User: The target is an HD domain-containing protein from an Actinomycetota bacterium.
Target sequence: MSKISHLAKRFVLSLVPAQVQEIERQWVHSVLTPSEFDLWNKMMAQDRRHSVLVGRRFVKYRPSSNSSEIAGALLHDVGKSAARLGTLARVIATLVGSRTNRFRQYHDHEAIGAAMLRSIGSDEITIVMVEGSCVGELKNALNRADDI
Starting binder, a nanobody: QVQLVESGGGLVQAGGSLRLSCAASGNIRGFLIMGWYRQTPGSQRELVATIIMGERNSAGNTNYVDSVKGRFTISGDNAKNTVYLQMSSLKPEDTAVYYCNLARIPIADLKEYSYWGQGTQVTVSS

Structure prediction before any mutation:
Amino acid sequence: MSKISHLAKRFVLSLVPAQVQEIERQWVHSVLTPSEFDLWNKMMAQDRRHSVLVGRRFVKYRPSSNSSEIAGALLHDVGKSAARLGTLARVIATLVGSRTNRFRQYHDHEAIGAAMLRSIGSDEITIVMVEGSCVGELKNALNRADDI
Amino acid sequence: QVQLVESGGGLVQAGGSLRLSCAASGNIRGFLIMGWYRQTPGSQRELVATIIMGERNSAGNTNYVDSVKGRFTISGDNAKNTVYLQMSSLKPEDTAVYYCNLARIPIADLKEYSYWGQGTQVTVSS
């Protein structure tokens, strides 16, 4: 690969803003359902910024992706944000676990996120991406997008 | 691969109207951010109008440069992946090459994910 590409990459990374820009927020709003957007807005600002970076990379690696798939990339960490929200995260984790599996709950943010999305009626492909149970090219694209 | 086919440019008298069209074809899936930019010789390409063409939520977030607000209207046909620019009350200063743009990501400076048409000339005579 070219040495010019390396320099351009470093320059572009230095321009990435610390917060989600309004045009990026509008993009997220257009991709997500209203209920999904409400969840995304409740995430910590750092997690919202990360989700946008992952979503942008996901589109790069899977140019044919539809809105449900992009939503899965944008919301893949929503369960982590719920866990950090305390009371809400504990309520959802209890409902998901049903059997007080505290060790599993601390290490299974994917199940928490999937349950949150099921509760608001998200598309199945979005849920399975967040759950970590998708396979094939979809799984590969998500993993690459998240490998920051 | 994505191709953009622009049409509708030409010569028109001041006060007249033109309608530009841009049809996107190729491997296009999901929502699109489409729009029009224009350029005069010796200047940088400038935004004219954009529209978000979504699948799941209401599309239609539009943005216009101030100099065309109230005179130009951007619209889209999601089924055809086509964007239109209705230009009314044209002025000589609207003379430029108009370029169609398609992106899947909101940041236009990400050249890897942005496609451009070849441009169509709009000339407004007094």
Every structure and every binding outcome discussed here is computed from modelled complexes, not measured. With the starting binder as the baseline, how does the candidate G30V with R56Y look for binding?

Model: Poor; binding is predicted to deteriorate. Binder R56, in the CDR2 loop, forms salt bridges with target E36 and D123, and its side chain hydrogen-bonds to the backbone of V31 and S67. G30, in CDR1, only grazes S65 and N66. The variant has no dependable modelled placement, so its new contacts are unknown. A likely reason is that tyrosine has no positive charge to offer E36 and D123, though G30V may contribute. The baseline stays.

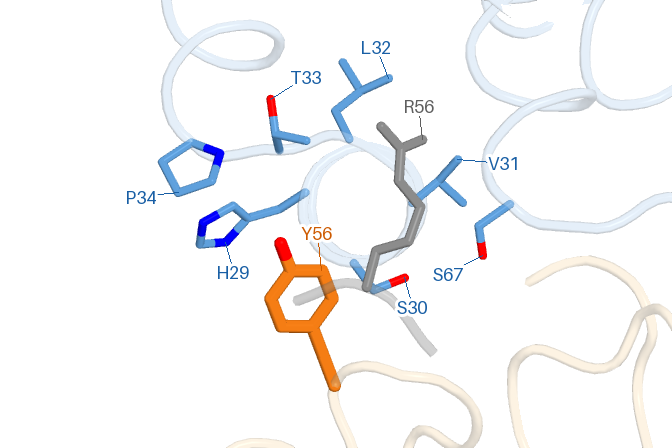
Close-up of R56Y laid onto the earlier design's pose, with the old side chain gray, the new one orange and target residues including V31 and S67 blue. Here and below, any dashes link polar atoms that lie close in one sampled model; the text counts only contacts that most of the models share.

User: If the binder carried R56I, N57M and R104K together, would its binding to the target get stronger?

Model: No, the prediction is that it would weaken. In the baseline, R56 has its salt bridges, the N57 side chain hydrogen-bonds to the backbone of target H29, and R104 in CDR3 rests on V59 and P63 while hydrogen-bonding around W27, P63 and S65. The model can't place the altered binder reliably. Isoleucine and methionine are nonpolar, so lost polar contacts in CDR2 are a plausible cause. R104K keeps its charge, and its share can't be separated. The baseline is unchanged.

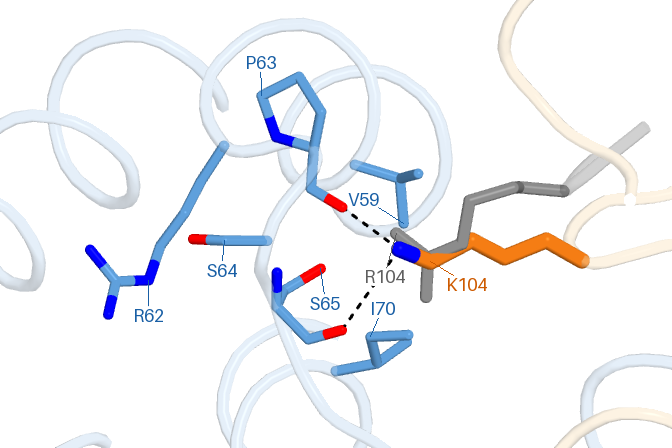
Close-up of R104K beside target residues V59, P63 and S65.

User: Would F31S plus R104Y help or hurt the interaction with the target?

Model: Hurt, according to the prediction. F31, in CDR1, lies against target W27, V31 and I70, a largely nonpolar patch. R104 makes the CDR3 contacts just described. Neither replacement gets a trustworthy position in the model. Serine is small and polar, so it probably can't cover that patch as phenylalanine does, while tyrosine gives up the charge of R104. Which change costs more is unresolved, and the baseline carries on as before.

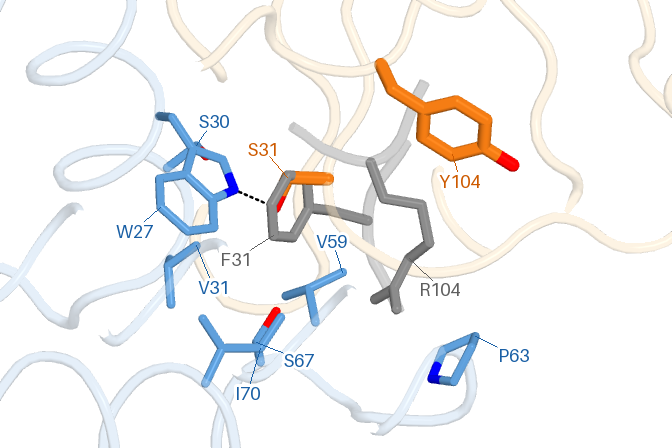
Close-up of F31S and R104Y, with target residues W27, V31, P63 and I70 among those drawn.

User: Does the candidate I33F with I105Q reduce how well the binder holds onto the target?

Model: Yes, the hold is predicted to be reduced. I105, in CDR3, sits against V59 and the target's own R56, while I33 in CDR1 scarcely reaches W27. No reliable pose emerges for the pair. Glutamine is polar where isoleucine was greasy, which may weaken the contact with V59, but the larger phenylalanine at 33 could matter too. Neither change is kept.

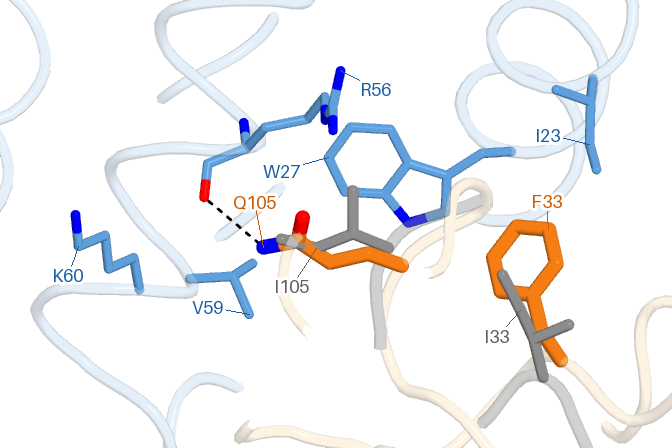
Close-up of I105Q and I33F near target residues W27, R56 and V59.

User: Is the effect of I107R and Y113W on affinity positive, negative, or null?

Model: Negative, as predicted. Both positions are in CDR3. I107 makes only slight contact with target E24 and R56, and Y113 lies along K60. The modelled complex with the two changes is too uncertain to show what replaces those contacts. One possible reason is that I107R brings a positive charge close to the target's positively charged R56. Y113W keeps an aromatic ring, but its effect isn't isolated. The baseline remains in place.

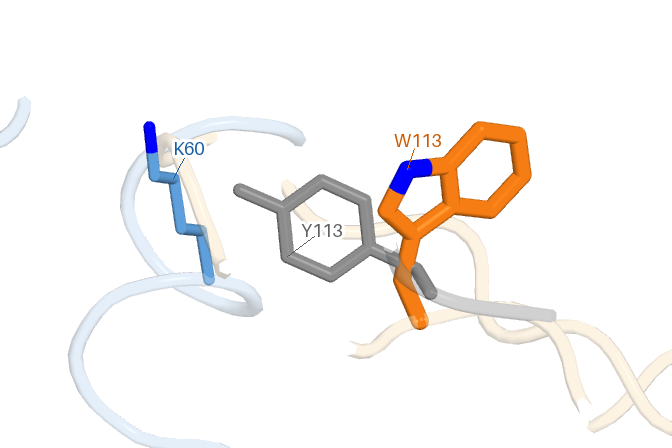
Close-up of Y113W laid onto the earlier design's pose, beside target residue K60.

User: Which direction does binding move with E55F and R56K?

Model: Downward, by prediction. These neighbours are in CDR2. E55 merely brushes target N66 and S67, whereas R56 holds E36 and D123 by salt bridges and the backbone of V31 and S67 by hydrogen bonds. The model offers no firm pose for the candidate. Lysine keeps the positive charge, so charge alone may not be enough here; arginine can form more hydrogen bonds. E55F could also be responsible. The baseline stands.

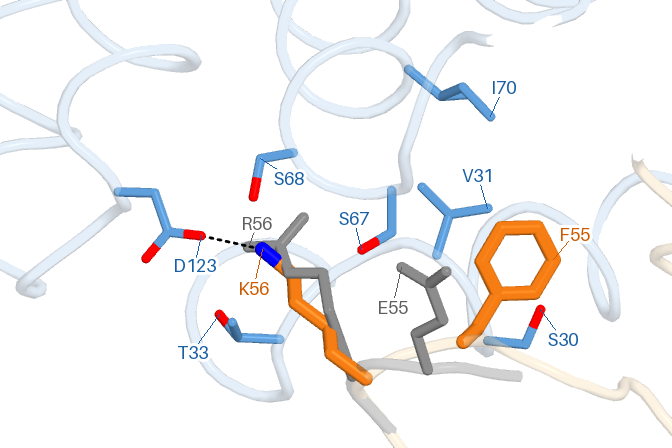
Close-up of R56K and E55F near target residues V31, S67 and D123.

User: How does A103K with I105T look for binding?

Model: Promising: binding is predicted to improve by a large margin. Both changes are in CDR3. Position 103 has no steady contact with the target before or after. I105 had rested on V59 and target R56; T105 just grazes I23. The whole pose shifts: F31 now reaches I23 and Q26, and E55 meets S30, while R29 leaves S64 and R104 loses contacts with V59 and P63. The smaller, more polar threonine may suit its lighter contact, but the pair isn't separated. This candidate becomes the baseline.

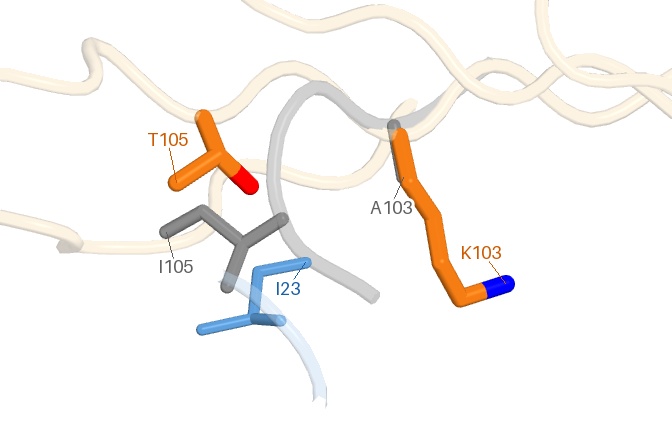
Close-up of I105T and A103K, with the old binder laid onto the new pose and target residue I23 drawn.

User: If the new baseline carried R56Y and I107L, would its binding to the target get stronger?

Model: No, it is predicted to become far weaker. In the shifted pose, binder R56 keeps its salt bridges to E36 and D123, its side-chain hydrogen bond to the backbone of V31, and a backbone-to-backbone hydrogen bond with S30. I107 now lies against W27 and target R56, and its backbone hydrogen-bonds to the latter. The variant's pose can't be trusted. Losing arginine's charge again fits the result, although I107L, a mild swap between nonpolar residues, came along with it. The baseline is retained.

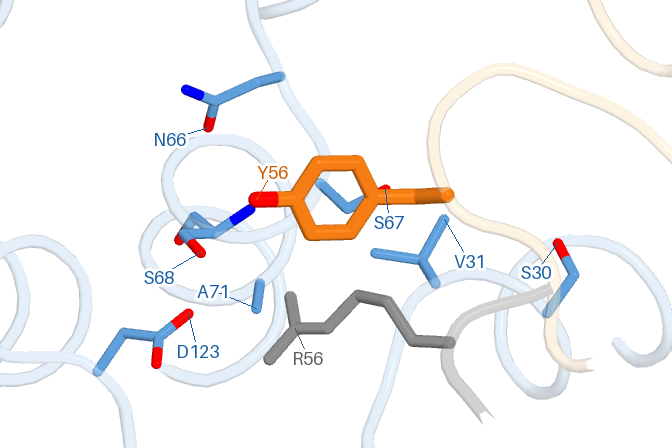
Close-up of R56Y laid onto the earlier design's pose, near target residues S30, V31, S67 and D123.

User: Would I52Y, R56L and D109H, taken together, help or hurt the interaction with the target?

Model: Hurt, and badly, in the prediction. I52 in CDR2 lightly touches Q26 and S30, and D109 in CDR3 lightly touches target R56. Binder R56 has much more to lose, namely its salt bridges and hydrogen bonds. The model settles on no clear arrangement for the triple change. Leucine is uncharged and can't replace those salt bridges, which is a reasonable explanation but not proof that R56L acts alone. All three changes are dropped.

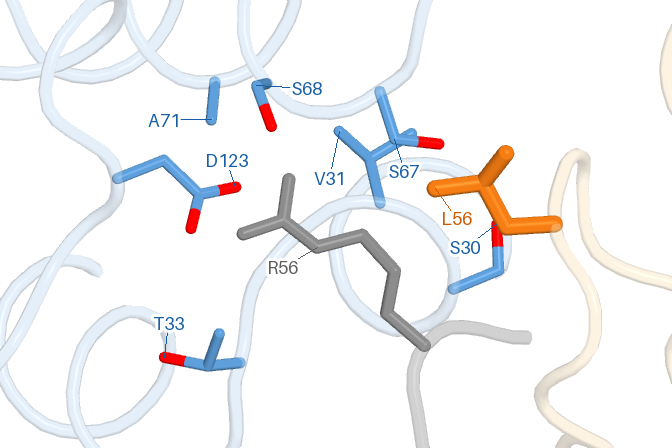
Close-up of R56L laid onto the earlier design's pose, near target residues S30, V31, S67 and D123.

User: Does the candidate N57W, T105Y and L110Q reduce how well the binder holds onto the target?

Model: Yes, the hold is predicted to be far weaker. This time the pose is clear enough to read. N57 had brushed P34; W57 brushes V31 and L32 instead. Y105 gains a contact with I23, but Q110 keeps only target R56, where L110 also covered I23 and E24. Elsewhere, E55 leaves S30, and the backbone hydrogen bonds from binder R56 to S30 and from A108 to target R56 disappear. The bulky aromatic additions may disturb the fit, though no single change can be blamed. The baseline holds.

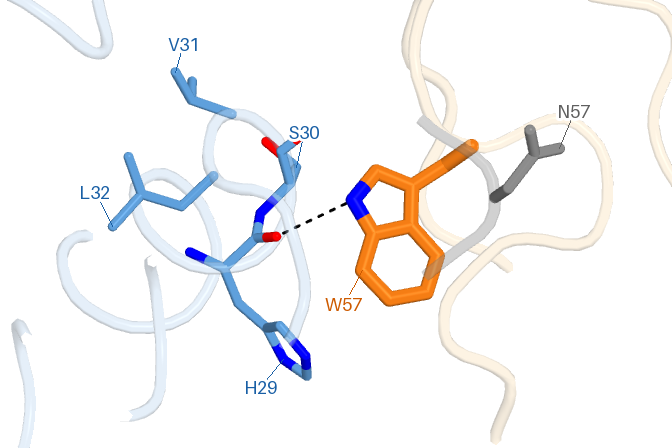
Close-up of N57W, with the old binder laid onto the new pose and target residues H29, S30, V31 and L32 drawn.

User: Is the effect of A108L and D109E on affinity positive, negative, or null?

Model: Negative, and strongly so, by prediction. In CDR3, the backbone of A108 hydrogen-bonds to target R56, and D109 sits loosely beside that same arginine. No usable pose results from the changes. D109E preserves the negative charge, so charge loss can't explain the drop. Extra bulk from leucine at 108 might disturb the backbone contact, but the two changes are not tested apart. The baseline doesn't move.

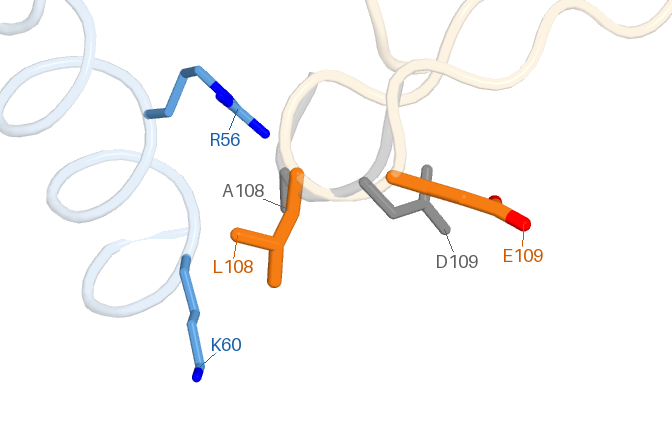
Close-up of A108L and D109E near target residues R56 and K60.

User: Which direction does binding move with F31Y, E55Y and L110A?

Model: Downward, a long way, in the prediction. F31 rests on I23, Q26 and W27, E55 on S30, and L110 on I23, E24 and target R56. How the new side chains would sit is not resolved. Alanine is much smaller than leucine, so L110A probably gives up nonpolar coverage; the added hydroxyl of F31Y and the larger ring of E55Y are also candidates for blame. The baseline is kept.

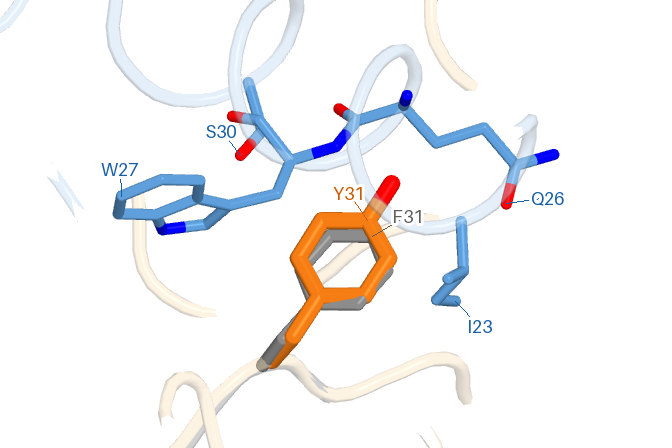
Close-up of F31Y laid onto the earlier design's pose, near target residues I23, Q26 and W27.

User: How does I107Q together with L110Q look for binding?

Model: Poor; binding is predicted to deteriorate severely. I107 lies against W27 and target R56, and L110 against I23, E24 and target R56. With both changed, the model loses any confident placement. Two nonpolar side chains become polar at once, which likely weakens the contact with W27 and I23. How the loss divides between the positions is unknown. Both revert to the baseline residues.

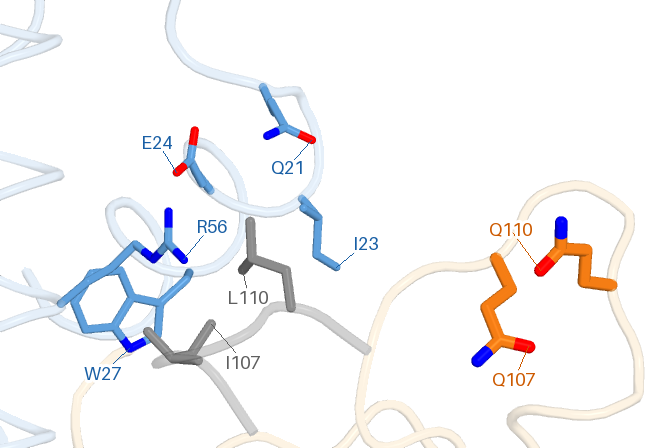
Close-up of I107Q and L110Q laid onto the earlier design's pose, near target residues I23, E24, W27 and R56.

User: If the binder carried P106N and D109T, would its binding to the target get stronger?

Model: Yes, it is predicted to get stronger. Yet the local contacts hardly change: position 106 has no steady contact either way, and T109 grazes target R56 just as D109 did, without the negative charge. The visible gain is elsewhere, where I52 now rests on Q26. These contacts don't really explain the improvement or show which change matters. The candidate becomes the baseline.

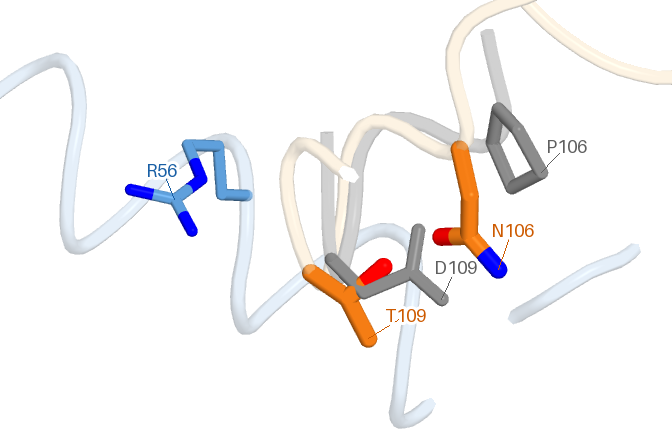
Close-up of D109T and P106N, with target residue R56 drawn.

User: Would I28L, E55S and Y113N help or hurt the interaction with the target?

Model: Help, by prediction. Positions 28 and 113 have no steady target contact before or after. S55 still lies against S30, as E55 did. Around it, binder R56 gains a hydrogen bond to S68 but loses one to the backbone of S67, and N57 now reaches T33. A small, uncharged serine may sit more easily beside S30, but the other two changes could contribute. All three are carried forward in the new baseline.

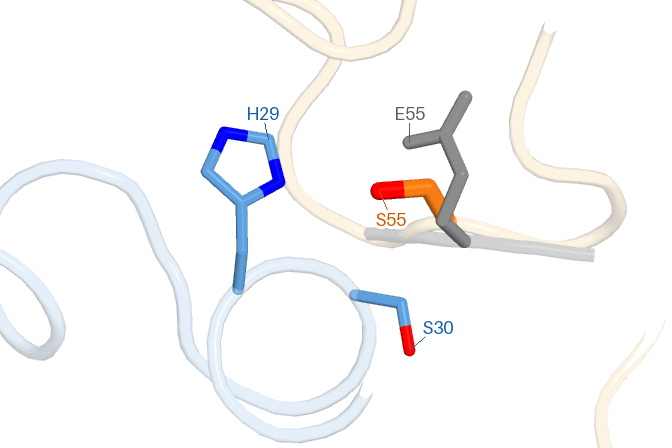
Close-up of E55S near target residues H29 and S30.

User: Does the candidate F31Y, R56S and I107A reduce how well the binder holds onto the target?

Model: Yes, the hold is predicted to be greatly reduced. The baseline has F31 on I23, Q26 and W27, R56 bridging to E36 and D123, and I107 against W27 and target R56. The model can't position the triple variant with confidence. Serine is short and uncharged, so loss of the salt bridges is a likely contributor, alongside the smaller side chain of I107A and the added hydroxyl of F31Y. The baseline is untouched.

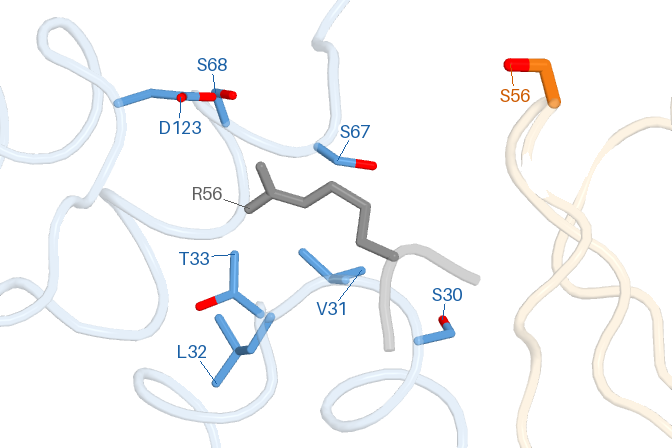
Close-up of R56S laid onto the earlier design's pose, near target residues S30, V31, S67, S68 and D123.

User: Which design is the overall best, and how does it differ from the start?

Model: It is the current baseline, predicted to bind far better than the start. It carries I28L, E55S, A103K, I105T, P106N, D109T and Y113N.
Final binder: QVQLVESGGGLVQAGGSLRLSCAASGNLRGFLIMGWYRQTPGSQRELVATIIMGSRNSAGNTNYVDSVKGRFTISGDNAKNTVYLQMSSLKPEDTAVYYCNLKRTNIATLKENSYWGQGTQVTVSS

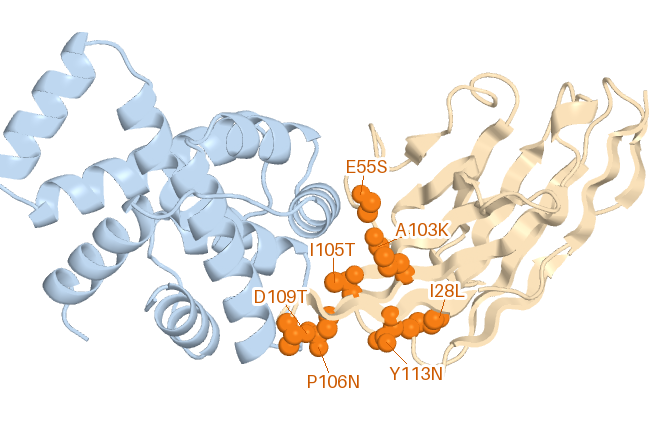
The whole final complex, with the target pale blue, the binder pale orange and the side chains that differ from the start shown as orange spheres.

User: What does this target want from a binder?

Model: The predictions favor a positive arginine at binder position 56, facing E36 and D123 and hydrogen-bonding nearby. Tyrosine, isoleucine, lysine, leucine and serine all appear there in weaker candidates, though always with other changes. Beside it, N57 suits a polar spot, hydrogen-bonding to H29; methionine and tryptophan both occur in losing combinations. Position 55 seems to accept a small serine, while phenylalanine and tyrosine there accompany losses.

The other anchor is nonpolar. F31 covers I23, Q26 and W27, I107 covers W27 and target R56, and L110 covers E24 and target R56. The predictions favor keeping all three, and avoiding polar or shortened replacements, with the caution that none was changed alone. At 105, threonine belongs to the strongest gain, while glutamine and tyrosine appear in losing sets.

A108 is best left small, since its backbone contacts target R56. At 109, threonine accompanies a gain, and histidine and glutamate accompany losses. The benefits linked to 28, 103, 106 and 113 remain unexplained by direct contacts, so they are weaker guides than the arginine and the nonpolar anchor.